# Mutations in a minibinder against chorismate mutase/prephenate dehydratase

The target was the bifunctional chorismate mutase/prephenate dehydratase of Enterobacteriaceae, an enzyme of phenylalanine biosynthesis, represented by what may be a single domain. The site combined exposed strands, an adjacent helix and the C-terminal tail, and was covered by a helical binder of 66 residues.

Target sequence: MLTQQALLQQHLNNTHPHSARIAFLGPKGSYSHLAARQYAARHFEQFIESGCAKFADIFHQVETGQADYAVVPIENTSSGAINDVYDLLQHTSLSIVGEMTVTIDHCILVSGATDLNTIETVYSHPQPFQQCSKFLSRYPHWKIDYTESTSAAMEKVAQANSPRVAALGSEAGGTLHGLQVLERIAANQTQNITRFLVLARKAINVSDQVPAKPLC

Starting binder: METLREASLRVAKEQGNPPIEVFYELYKRARAGMSGEEKERYRREQLPKFREFVRENLEENIRLNQ

Initially, the binder's first helix followed the target's tail toward C216, its second lay against target S95 and I96, and its third ran from target Q90 past Y86 to E75 and R195. All structures and binding changes here were computed, with nothing measured at the bench. Each trial was compared with the current lead, the best design up to that point.

1. The R29M variant was predicted to be affinity-neutral. Arginine, in the binder's second helix, had hydrogen-bonded to the backbone of target S207 and V210. Methionine could not make those bonds but packed against both residues and V206, which may have compensated. The starting design remained the current lead.

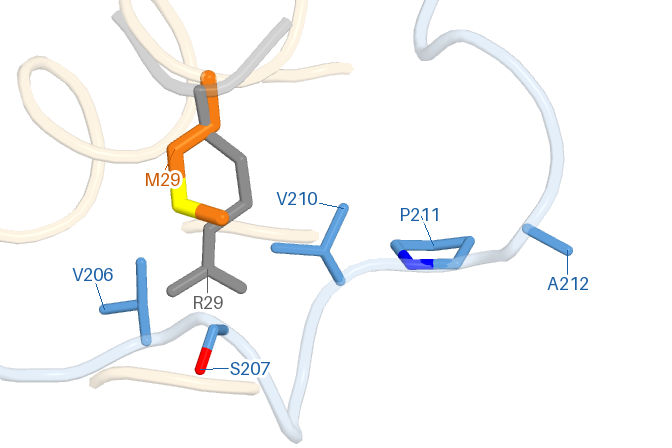
R29M beside target V206, S207 and V210, with the old side chain gray, the new one orange and target residues blue. These views use one predicted model apiece and draw its polar contacts as dashes; a bond that most other predictions lack is treated as absent in the text.

2. The binder with R51K was expected to bind more avidly than the current lead. Lysine kept this third-helix position against target A81 and Y86 and added a hydrogen bond to N83, perhaps because the shorter side chain placed its charged tip more suitably. Binder Y27 also gained a hydrogen bond to target Q90. The mutation was carried forward.

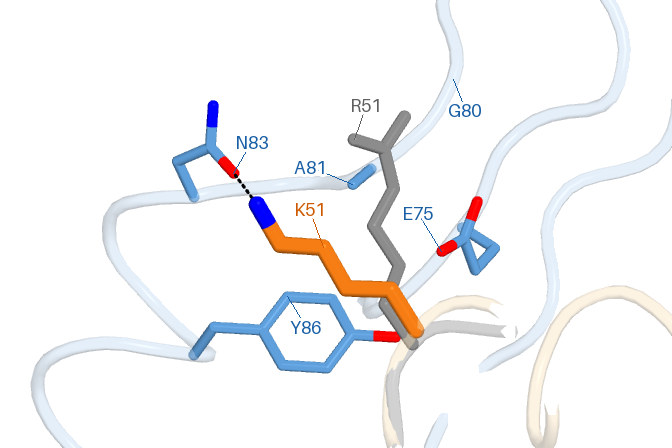
R51K with target A81, N83 and Y86.

3. L26D and Y27F were introduced into the second helix, and the predicted outcome was a steep decline in binding. Leucine had rested on target V210, whereas aspartate found no stable partner. Phenylalanine still touched target Q90 but lacked the hydroxyl that had bonded to it. Either a charge beside nonpolar surface or the missing bond could have been responsible, and neither mutation was kept.

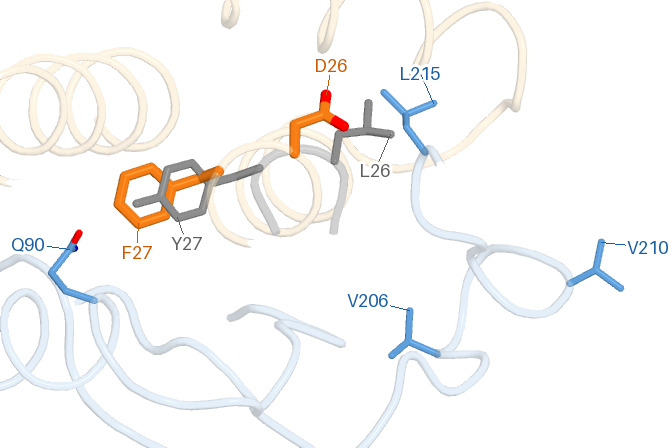
L26D and Y27F with target Q90, V210 and L215.

4. With L47P and L58F in place, computed binding was about the same as for the current lead, which was retained. Position 47, in the third helix, exchanged target Y86 for Q90. In the loop after that helix, phenylalanine kept leucine's contacts with target E75, T77 and R195 and added N76 and I193. Proline generally strains a helix, so a cost and a benefit might have cancelled, though this trial could not separate them.

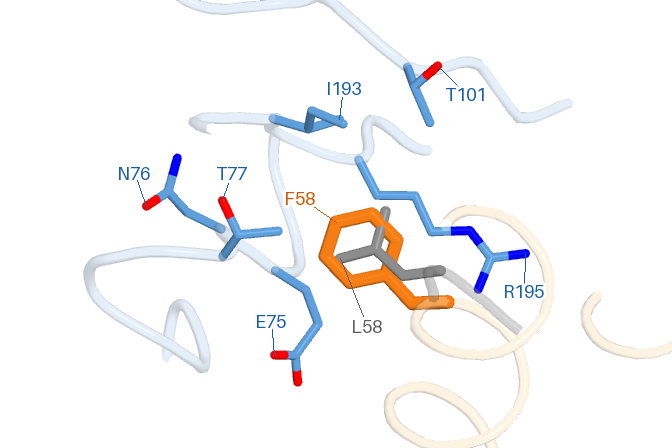
L58F among target E75, N76, T77, I193 and R195.

5. Put simply, K51W with L58Q was predicted to make the binder stick far less tightly, and the pair was dropped. The complex could not be modelled reliably, leaving no new contacts to interpret. Tryptophan removed the amine that had bonded to target N83, and glutamine put a polar group where leucine had packed, but either explanation remained conjecture.

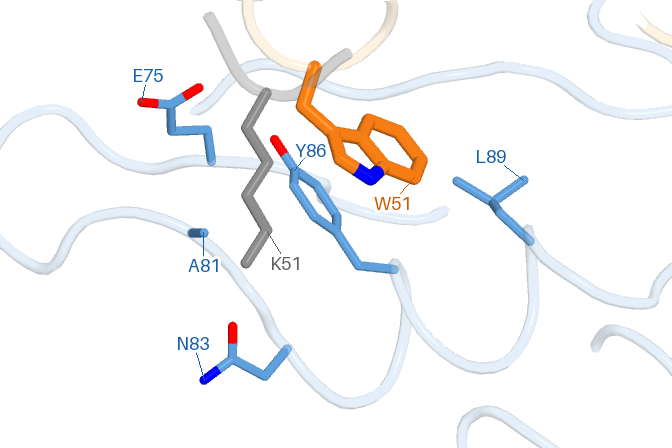
K51W near target A81, N83 and Y86.

6. After K28Y and L58K, the binder was expected to bind much more loosely. Binder K28, in the second helix, had hydrogen-bonded to target S95 and the backbone of L94, while tyrosine made no lasting contact. Lysine at 58 formed a salt bridge with target E75 but left T77. The new charge pair apparently could not offset the losses, and both mutations were discarded.

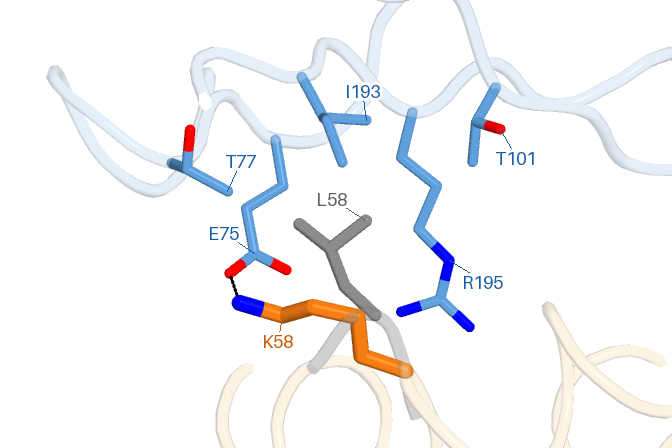
L58K with target E75, T77 and R195.

7. The F50E variant was strongly affinity-reducing in the prediction and was set aside. Phenylalanine had reached from the third helix onto target Y86 and L89, and glutamate retained only Y86. As a lone substitution, this suggested that the patch needed a broad nonpolar partner and poorly accommodated a carboxylate, which is costly to remove from water.

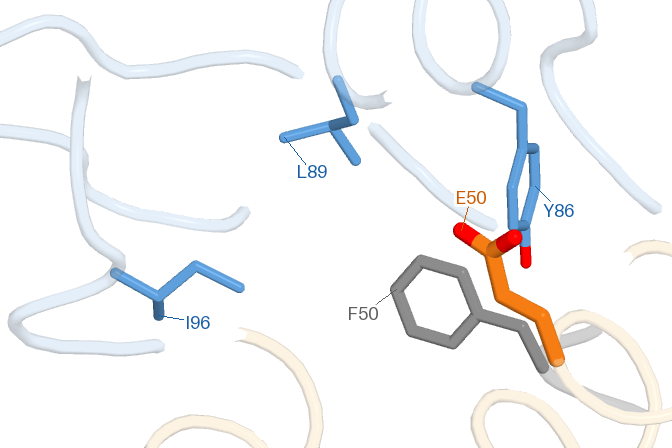
F50E against target Y86, L89 and I96.

8. The binder with N17L and R29A was predicted to bind more avidly, and became the current lead. In the loop after the first helix, asparagine had touched target I204 and bonded to the N205 backbone, whereas leucine only grazed I204. Alanine gave up arginine's bond to the backbone of target S207. Elsewhere, binder E25 gained packing on target I204, and binder R55 on target E75. The sparse contacts at the mutated positions did not explain the gain.

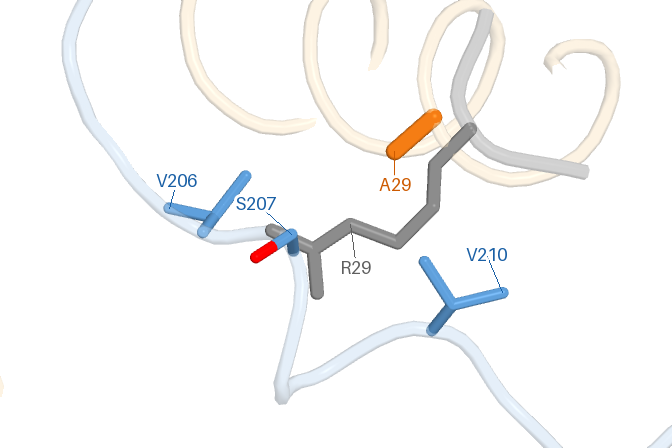
R29A beside target V206, S207 and V210.

9. The next mutation was L17A, and the computed outcome was a decline in binding. Leucine's glancing contact with target I204 disappeared, as did the packing of binder E25 on that residue. The larger side chain may have helped organize this edge of the interface despite touching so little of it. Leucine stayed.

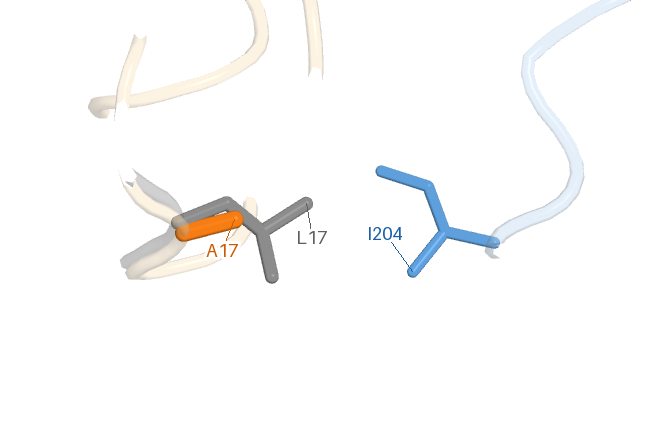
L17A near target I204.

10. With E21M and Y24F in the second helix, modelled binding was weaker than for the current lead. Glutamate had hydrogen-bonded to the backbone of target G98, and tyrosine to that of L89. Both replacements packed on target I96 and nearby residues, but neither preserved its bond. Nonpolar contact seemed an inadequate substitute at one or both positions, and the pair was not kept.

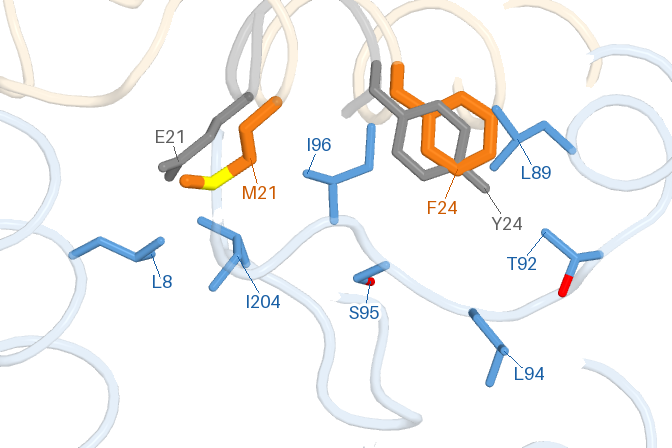
E21M and Y24F with target L8, L89, T92, I96 and I204.

11. In short, I62V was predicted to make the binder stick less tightly. Both side chains reached target I193 from the fourth helix, so the direct contacts offered little explanation. Valine, one carbon smaller, may have fitted less closely, and binder N57 also lost its hydrogen bond to target R195. Isoleucine was retained.

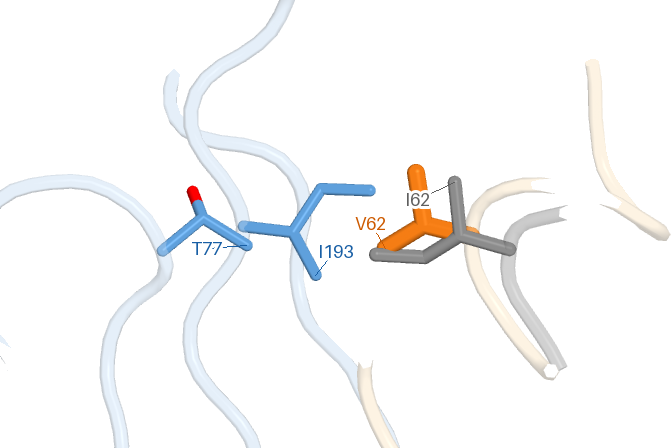
I62V beside target T77 and I193.

12. After L58F alone, the binder was expected to bind more tightly. Leucine had lain against target E75, T77 and R195, whereas phenylalanine settled among E99, M100, R195 and F196. The ring's broader face probably suited this neighbouring surface, although binder E21 and N57 lost their hydrogen bonds to target G98 and R195. This placement differed from that in trial 4, where proline was present and positions 17 and 29 were still unchanged. The variant became the current lead.

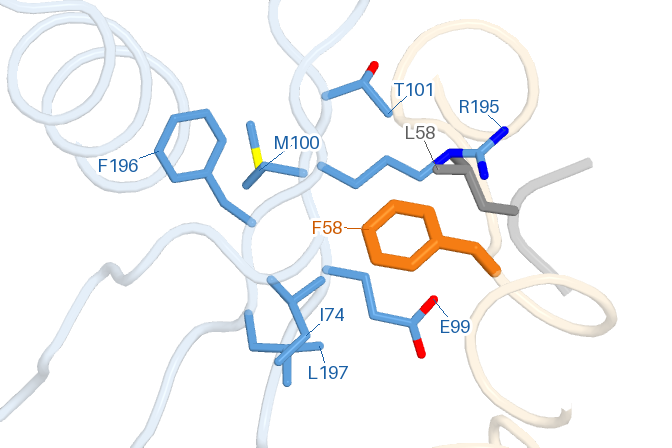
L58F with target E99, M100, R195 and F196, the old binder overlaid on the new pose.

13. The Y24M variant was computed to be affinity-neutral, leaving the current lead unchanged. Methionine lost the hydrogen bond to the backbone of target L89 but preserved packing on L89 and I96, while binder I20 gained contacts with target I96 and L197. The tyrosine hydroxyl therefore seemed dispensable here, provided the nonpolar surface stayed covered.

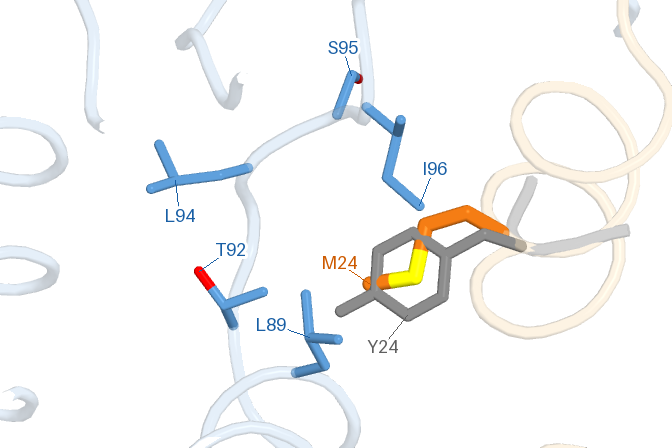
Y24M against target L89, S95 and I96.

14. The binder with K51F was expected to bind far less avidly than the current lead. Phenylalanine lay along target Y86, L89 and Q90, abandoning A81 and the hydrogen bond to N83. Together with the arginine comparison and the less conclusive tryptophan trial, this pointed to a preference for a slender hydrogen-bond donor. Lysine was kept.

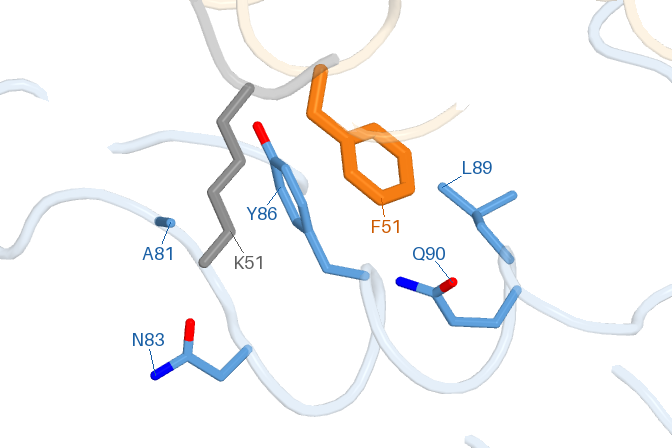
K51F with target A81, N83, Y86, L89 and Q90.

15. The binder next received F58M, and predicted binding declined. Methionine kept target R195 but traded E99, M100 and F196 for E75, I193 and T194. The binder as a whole shifted, and its M1 and L4 lost their hold on target C216. A flexible chain apparently could not maintain the arrangement that the ring supported, so the mutation was dropped.

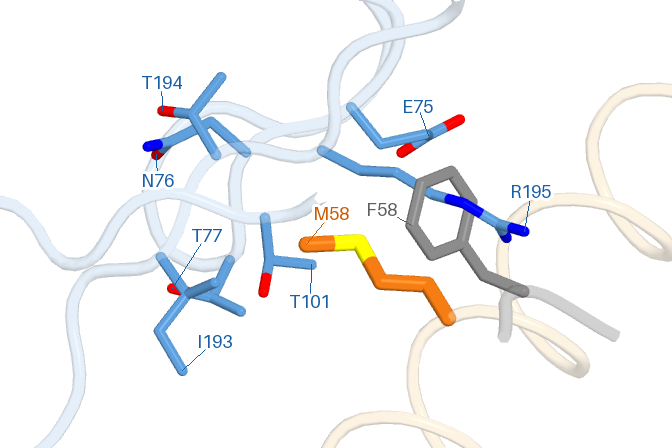
F58M among target E75, I193, T194 and R195.

16. With E21A and F58L in place, binding was modelled as weaker than for the current lead. Alanine removed a negative charge close to target E99 and kept contact with I96, but lost V97. Leucine returned to target E75, T77 and R195. Reversing trial 12 could have accounted for the decline by itself, leaving alanine's effect unresolved. Neither mutation was adopted.

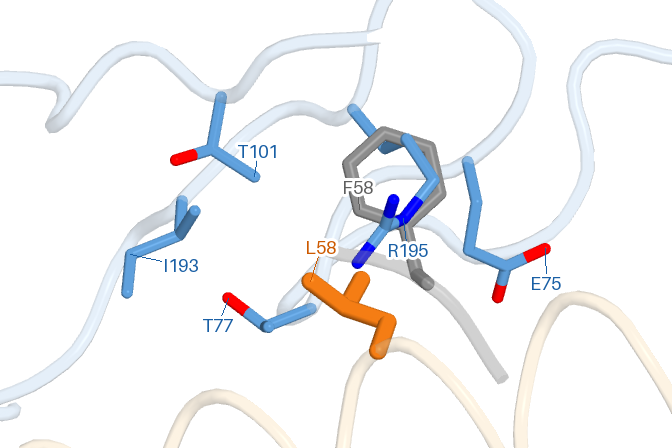
F58L with target E75, T77 and R195, the old binder superposed on the new pose.

17. Put simply, Q46L with F58L was predicted to loosen the binder's grip. Position 46, in the third helix, was peripheral either way, with glutamine brushing target C216 and leucine brushing P214. Leucine at 58 packed only on target E75 and R195, and binder L4 lost its backbone bond to target C216. Losing the ring was again a plausible cause, though Q46L was never tested alone. The current lead stood.

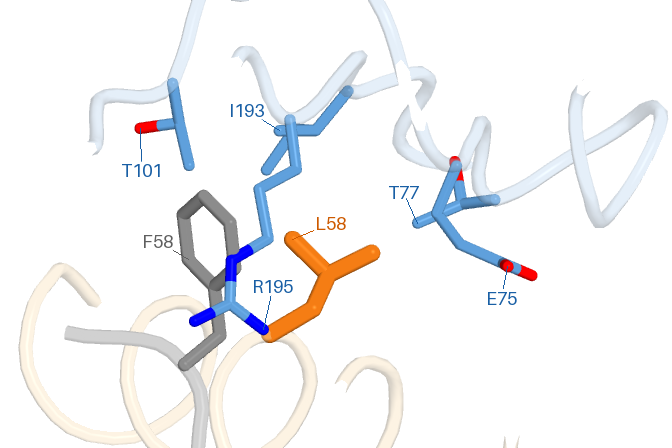
F58L near target E75, I193 and R195, with the old binder laid over the new pose.

The best design was the one from trial 12, carrying N17L, R29A, R51K and L58F. It was predicted to bind far better than the starting design, and its interface was modelled with confidence.

Final binder: METLREASLRVAKEQGLPPIEVFYELYKAARAGMSGEEKERYRREQLPKFKEFVRENFEENIRLNQ

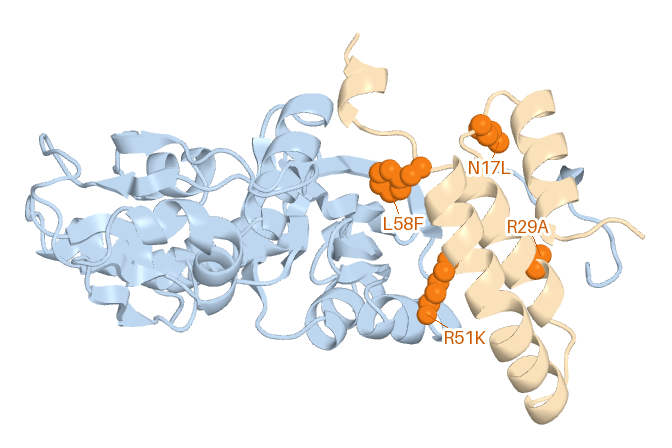
The final complex, with the target pale blue, the binder pale orange and side chains that differ from the start as orange spheres.

The predictions favored a binder with phenylalanine at 50 against target Y86 and L89, lysine at 51 reaching target N83, and phenylalanine at 58 against target M100, R195 and F196. At the edges, they preferred isoleucine to valine at 62 and leucine to alanine at 17. Position 24 accepted tyrosine or methionine over target L89 and I96, and position 29 did not need arginine. Paired mutations gave less certain support for nonpolar L26 and for hydrogen-bonding Y27 and K28 in the binder. The clearest things to avoid were an acidic residue at 50, an aromatic at 51, and exchanging the ring at 58 for leucine or methionine.